# Side-chain changes in a minibinder against a DUF695 protein

Target, a DUF695 domain-containing protein from Cytophagales (possibly a single domain of it): MSLISAKNFISLWKSVFNPDLLKEESLLSKYLNSNLWTHYIFKESDIINRIKETFDLRYRAEEYKIDAAFAPNKNLSEISSLVPSDEFFPPCYSIILEHENNIKDCWREMSKLTHYKARLKVLVCYKDYDESISEEGITNRYLKDFEAIVRESNTHYCENPETEYLMIIGQRNKEGLNWRIDSFSVK

Starting minibinder, 65 residues: MSRRMRLLLFAIGLVRDRIKENAGNPAKVARLKKFLKKLKRMFRKARKRDAGGGDDDDDFDDFDF

Here is the predicted structure of the unmutated complex.
Amino acid sequence: MSLISAKNFISLWKSVFNPDLLKEESLLSKYLNSNLWTHYIFKESDIINRIKETFDLRYRAEEYKIDAAFAPNKNLSEISSLVPSDEFFPPCYSIILEHENNIKDCWREMSKLTHYKARLKVLVCYKDYDESISEEGITNRYLKDFEAIVRESNTHYCENPETEYLMIIGQRNKEGLNWRIDSFSVK
Amino acid sequence: MSRRMRLLLFAIGLVRDRIKENAGNPAKVARLKKFLKKLKRMFRKARKRDAGGGDDDDDFDDFDF
């Protein structure tokens, strides 16, 4: 069981999604269809099982409009007799993850992430090929704007300063899908 | 150029490079060339749609193997 952190999550992500993954024709075909690619990420790849095992967490799909949420192995029925014991009702989320195919739309996902409590909040998104090649500065601008959204949210309601935000950006280049990583804590 | 067309150009380029990388494997080259042909058809289809003012949010739902 590893400590929940951006660093440990990055290592895990890269172990499942290596740079050559789109050399497989079946995966490239799925990548071309946003619904199939999202299904691949969450239902076919090993990433969900790897997160559960690495961090000792329980998975919740599409709960409260979050694409993927991971909770401690603690049921509220252990705390209060008012909570039914035949279902899983976790006290919180440890990791929440949003997957959005187009980086231009990800301000919505960043805003959504600021509304939920979690130790680690992950955004996975993708940048268009032409933008990726010509402008590292444009990628940096998106990352700064995402951080600004989080910082603005925290001027109104402060999160735990140890909460980490992790951005994983799939950049397309001639070798395939290259992961650009950035993270920050709220403090 | 629409996001769909950019994505297809990326895929076309990637498959071309893989054909070069696999020149010693005729069965794989043949399969990759068939896939490339399909991608080029999808690109032409996307070009026609975008000429008609289509939305960039469209999926590639009509993609078949």

The site combined a hydrophobic patch, including target L28, Y31 and L32, with charged neighbors such as K23, E25, D128 and R172. The binder met it with two helices and a tail rich in aspartate and phenylalanine. All structures and effects described here were computed, and none was confirmed by experiment.

Each design was made from, and compared with, the best so far, called the incumbent. Mutations always refer to the binder.

## Helix 1 and the tail

According to the prediction, R3→N/R18→Y/F60→G/D61→Q bound far worse than the starting design. Binder R3 had formed a salt bridge with target D128, and R18 a hydrogen bond to the backbone of target K23. In the tail, F60 had rested on target L32 and D61 had hydrogen-bonded to target N33. The variant could not be placed reliably, and no single mutation could be blamed.

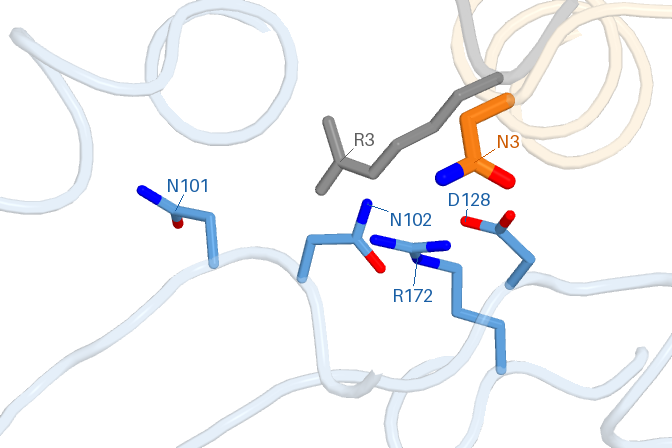
R3→N overlaid on the earlier pose near target N101, N102, D128 and R172, with the old side chain gray, the new one orange and target residues blue. Only one of the repeated predictions is pictured each time, with dashes for its possible hydrogen bonds; a bond that most other predictions lack is treated as absent in the text.

F60→H came next and left predicted binding about the same. The more polar histidine kept no stable contact, whereas phenylalanine had lain against target L32. Binder F65 picked up contacts with target L32 and N33, which may have compensated. The starting design remained the incumbent.

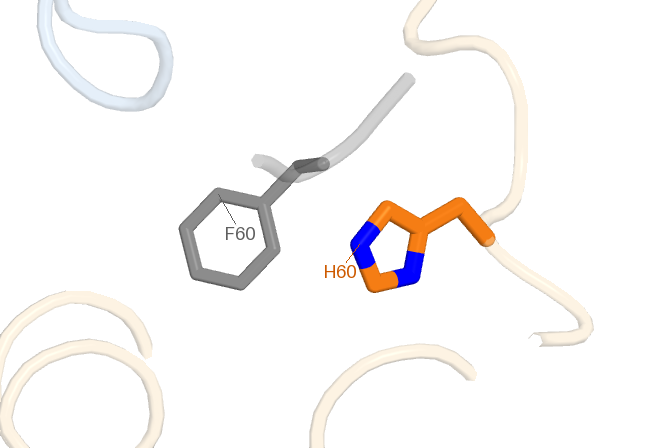
F60→H with the old binder overlaid on the new pose and no target residue close enough to draw.

There was reason to expect much weaker binding from R18→K/L39→F/D61→Q/F63→N. Binder R18 and D61 had supplied hydrogen bonds, while L39 only grazed target L32 and F63 had no stable contact. Lysine preserved the charge at position 18, but the combination yielded no dependable pose and the cause was unresolved.

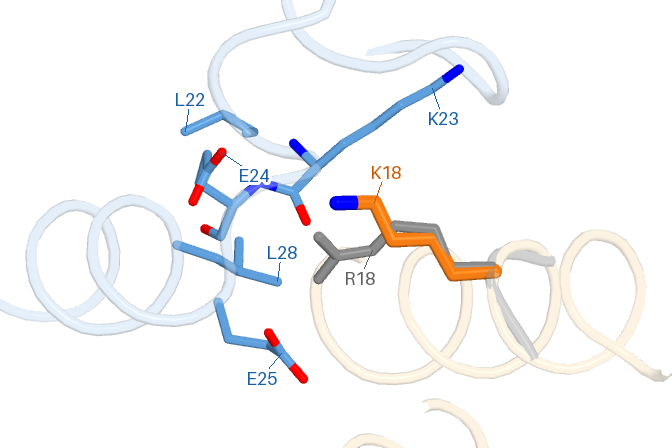
R18→K overlaid on the earlier pose beside target L22, K23, E24, E25 and L28.

The R3→A/F10→H/L14→I variant was predicted to bind far worse than the incumbent. Binder F10 had nestled among target L22, Y31, Y129, R172 and G176, with L14 alongside on target L28 and G176. A smaller, polar ring and a β-branched neighbor may have filled this surface poorly, although alanine also removed the R3 charge. No reliable pose emerged.

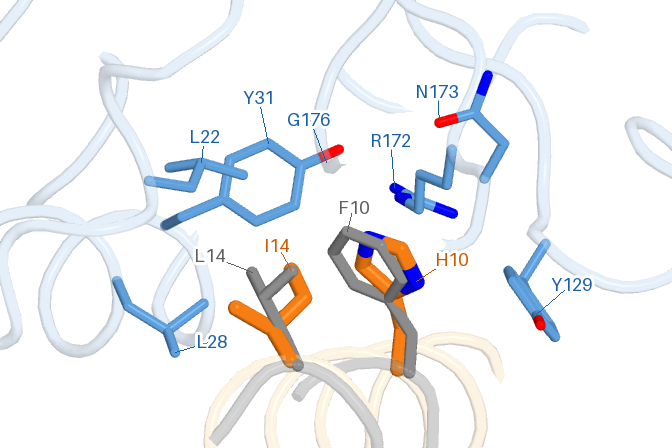
F10→H and L14→I overlaid on the earlier pose among target L22, L28, Y31, Y129, R172, N173 and G176.

L7→Q/V15→N/R18→W/F63→E hurt predicted binding severely. Binder L7 had leaned on target Y31, L32 and R172, and V15 had brushed target L28. Making both polar plausibly weakened the hydrophobic face of helix 1. The placement was too uncertain to show what the changes at 18 and 63 contributed.

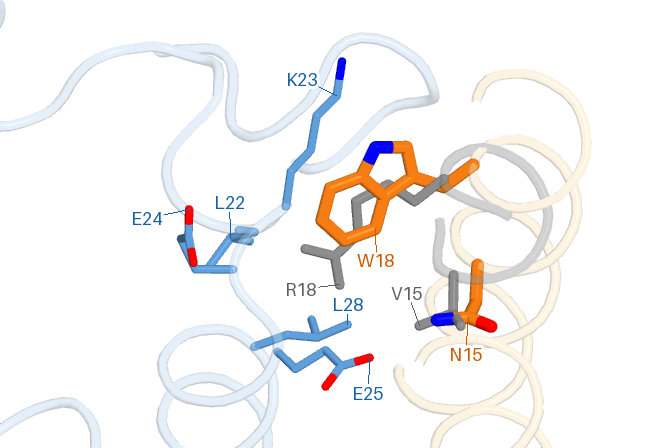
R18→W and V15→N near target L22, K23, E24, E25 and L28.

## Helix 2 and its neighbors

L32→N was expected to weaken binding. Binder L32, in helix 2, had lain against target E25, and the variant had no trustworthy pose. This single mutation suggested that the position suited leucine's nonpolar bulk or its helix-forming tendency, both of which asparagine lacks.

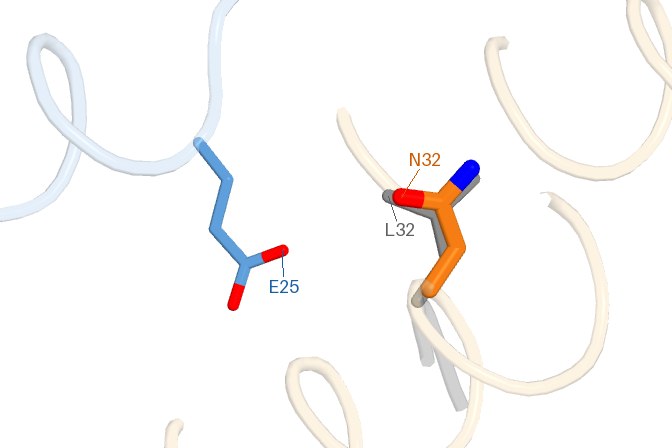
Binder L32→N beside target E25.

According to the prediction, R3→N/V15→L/F35→N bound far worse than the incumbent. Binder F35 had covered target E25 and S29, a span that asparagine would struggle to match. The R3 charge was also removed, and the lightly touching V15 was enlarged. With no dependable pose, these effects could not be separated.

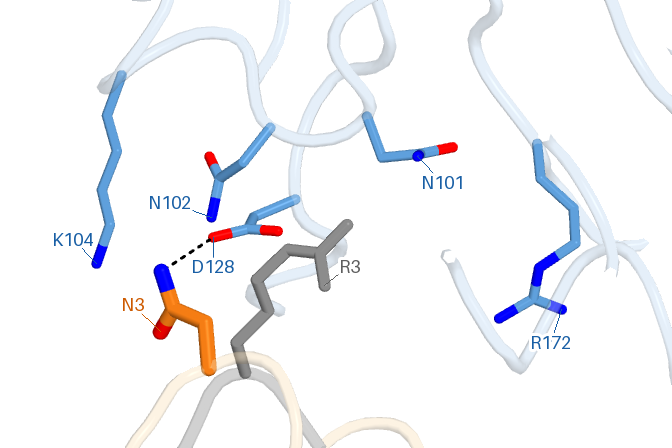
R3→N near target N101, N102, K104, D128 and R172.

The next design, L7→A/R31→K/L32→F/D59→R, sharply reduced predicted binding and left the pose uncertain. Alanine cut back the side chain that had reached target Y31, L32 and R172. Both binder R31, which formed a salt bridge, and binder L32 had engaged target E25, whereas D59 had no stable partner. Lost hydrophobic contact and an altered fit around E25 were both possible causes.

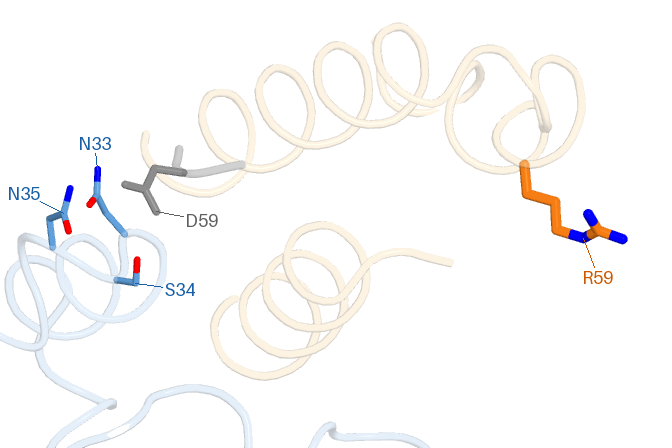
D59→R overlaid on the earlier pose near target N33, S34 and N35.

## The tail and the face of helix 1

There was reason to expect stronger binding from D61→N, which became the incumbent. Aspartate had hydrogen-bonded to target N33, while asparagine only skimmed target L32, N33 and S34. The pose shifted, however: binder F60 settled on target S34, and F63 met target L32 and hydrogen-bonded through its backbone to N33. Removing one charge from the acidic tail, while keeping the side chain's shape, may have allowed this arrangement. The salt bridges from binder R3 to target D128 and from binder E21 to target K23 disappeared, so neither seemed essential.

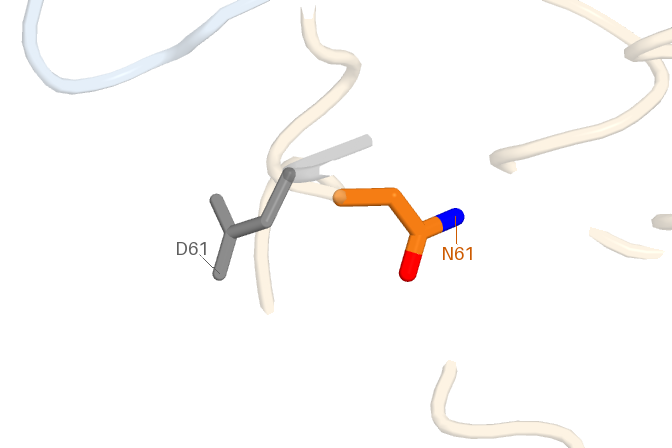
D61→N with the old binder overlaid on the new pose and no target residue within drawing range.

The L14→D/D17→E/D59→S/N61→A variant was predicted to bind far worse than this incumbent and could not be positioned reliably. Binder D17, D59 and N61 had made only glancing contacts, but L14 had sat on target L28 and G176. Placing a carboxylate on that nonpolar surface was a plausible cause, though the newly acquired N61 was lost as well.

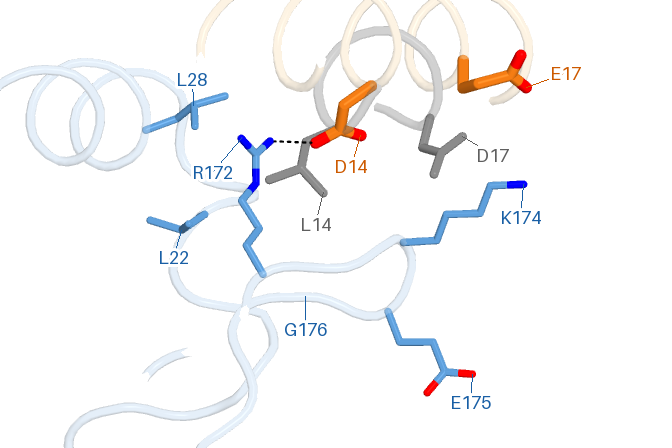
L14→D and D17→E near target L22, L28, R172, K174, E175 and G176.

F10→W/D17→R/R18→W helped predicted binding and was carried forward. Like the phenylalanine before it, binder W10 touched target L22, Y31, R172 and G176, but it also reached L28 and hydrogen-bonded to the backbone of N173. Binder R17 lay along target K174 and bonded to its backbone, where aspartate had hardly made contact. Binder W18 spread over target L22, K23, E24, E25 and L28, whereas arginine had rested on K23 alone.

The pose shifted again, restoring the R3 salt bridge and bringing binder L14 onto target E175, while the recent F60 and F63 contacts were lost. Broader aromatic surfaces and new backbone hydrogen bonds probably outweighed that loss, but no mutation could be credited individually. R18→W had also appeared in a much poorer design, so its companions mattered.

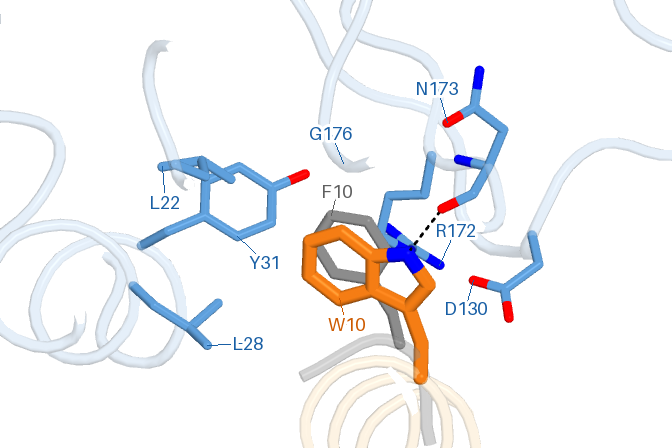
F10→W among target L22, L28, Y31, D130, R172, N173 and G176.

E21→A/R44→A/A46→V/F60→Y was expected to strengthen binding, and it became the incumbent. Binder positions 21, 44 and 46 had no stable target contact before or after. F60 had only grazed target L32 and N33, but Y60 rested on target S34 and hydrogen-bonded to N35, consistent with a hydroxyl-bearing ring suiting this polar edge.

In the shifted pose, binder N61 formed a backbone-to-backbone hydrogen bond with target S34, and binder L32 regained target E25. Binder L14 left target L28, and binder D59 approached the like-charged target D105. Tyrosine offered the most direct explanation, but indirect effects from the helical mutations remained possible.

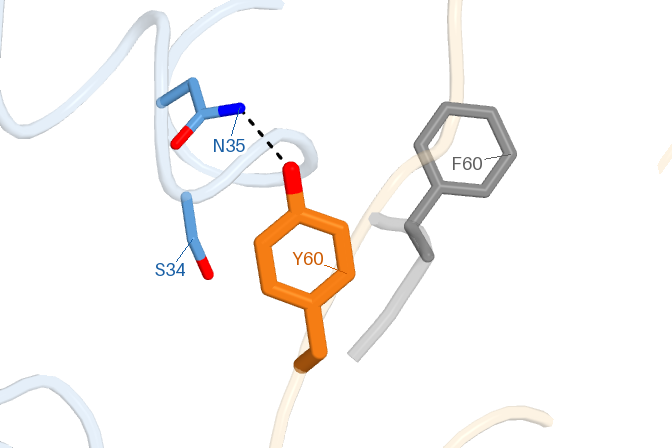
F60→Y beside target S34 and N35, with the old binder overlaid on the new pose.

## Around target L28 and L32

According to the prediction, A11→G/D59→Q/N61→S/F65→L bound far worse than the incumbent, with no reliable pose. Binder A11 had fitted against target L28 and L32, and glycine both removed its methyl group and risked loosening the helix. Binder N61 had engaged target L32 and S34, and F65 target S29 and L32. Any relief from neutralizing D59 near target D105 was evidently insufficient.

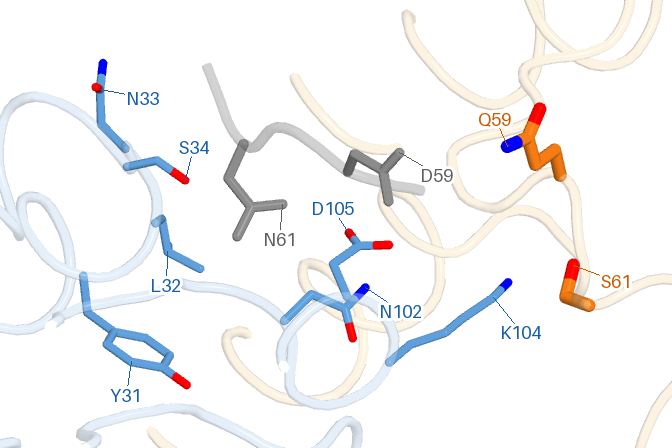
N61→S and D59→Q overlaid on the earlier pose near target Y31, L32, N33, S34, N102, K104 and D105.

W10→A/F35→M/D62→L/F63→I also hurt predicted binding severely. Binder W10 had occupied the pocket around target Y31 and R172, and F35 had covered target E25, L28 and S29. Binder F63 was by then back on target L32, with backbone hydrogen bonds to L32 and N33, while D62 was peripheral. Stripping these rings together probably explained why no dependable pose remained.

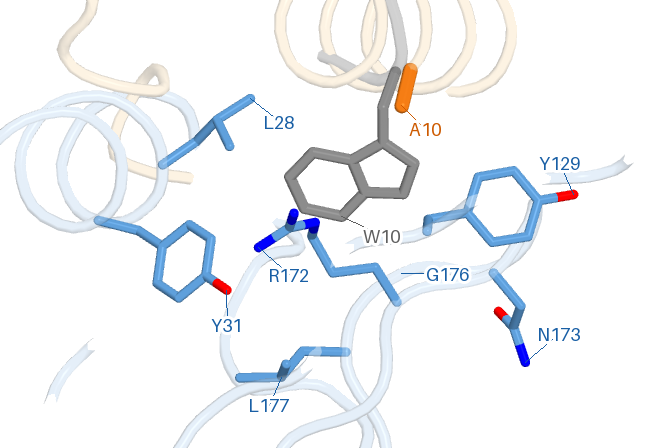
W10→A overlaid on the earlier pose among target L28, Y31, Y129, R172, N173, G176 and L177.

There was reason to expect much weaker binding from R4→Y alone. Binder R4, early in helix 1, had no stable target contact, yet the tyrosine variant could not be placed reliably. The contacts did not explain this result.

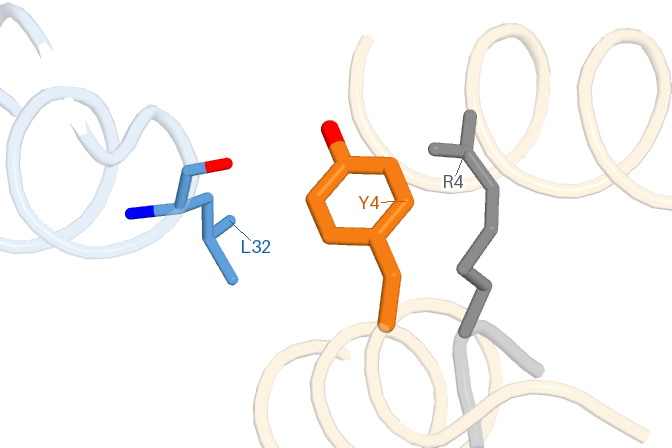
R4→Y overlaid on the earlier pose near target L32.

The R6→H/L32→P/F35→Y variant was predicted to bind far worse than the incumbent, and its pose was uncertain. Binder R6 had only brushed target D128 and Y129, whereas binder L32 and F35 both rested on target E25. Proline probably disrupted helix 2, so the design said little about tyrosine at 35.

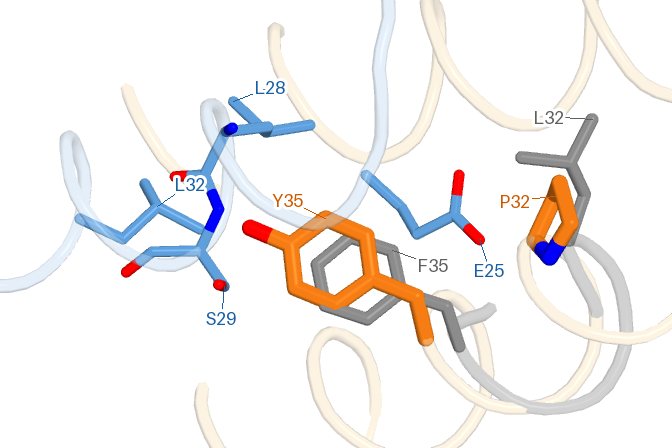
F35→Y and L32→P overlaid on the earlier pose beside target E25, L28, S29 and L32.

## What the predictions favor at this site

The best design carried F10→W/D17→R/R18→W/E21→A/R44→A/A46→V/F60→Y/D61→N. It was predicted to bind far better than the start, with a confidently modelled interface.

Its sequence: MSRRMRLLLWAIGLVRRWIKANAGNPAKVARLKKFLKKLKRMFAKVRKRDAGGGDDDDDYNDFDF

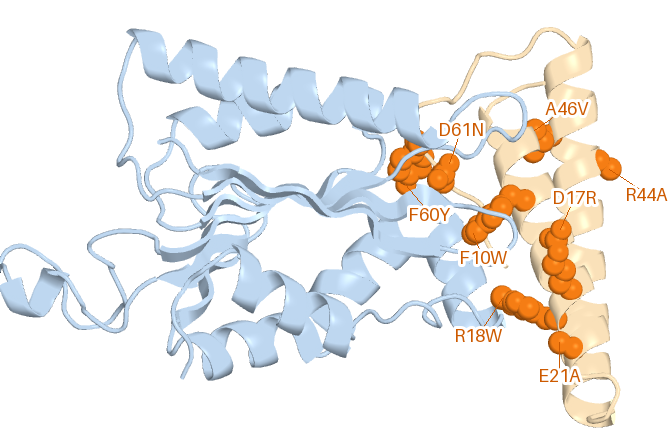
The whole final complex, with the target pale blue, the binder pale orange and side chains that differ from the start as orange spheres.

The predictions favored a hydrophobic face on binder helix 1: leucine at 7 and 14, a small alanine at 11 against target L28 and L32, and tryptophan at 10 and 18. Arginine suited the edges, with binder R17 reaching the backbone of target K174 and R3 pairing with target D128. On helix 2, they favored keeping R31, L32 and F35 around target E25. In the tail, they favored a neutral asparagine at 61, tyrosine at 60 beside target S34 and N35, and phenylalanines at 63 and 65 over target L32.

The predictions argued against polar or truncated side chains on the hydrophobic face, glycine or proline within the helices, and the loss of interface rings. Most of that evidence came from combined mutations. Only L32→N and R4→Y were individually shown to lower predicted binding, and the latter cautioned against treating a position without target contacts as free to change.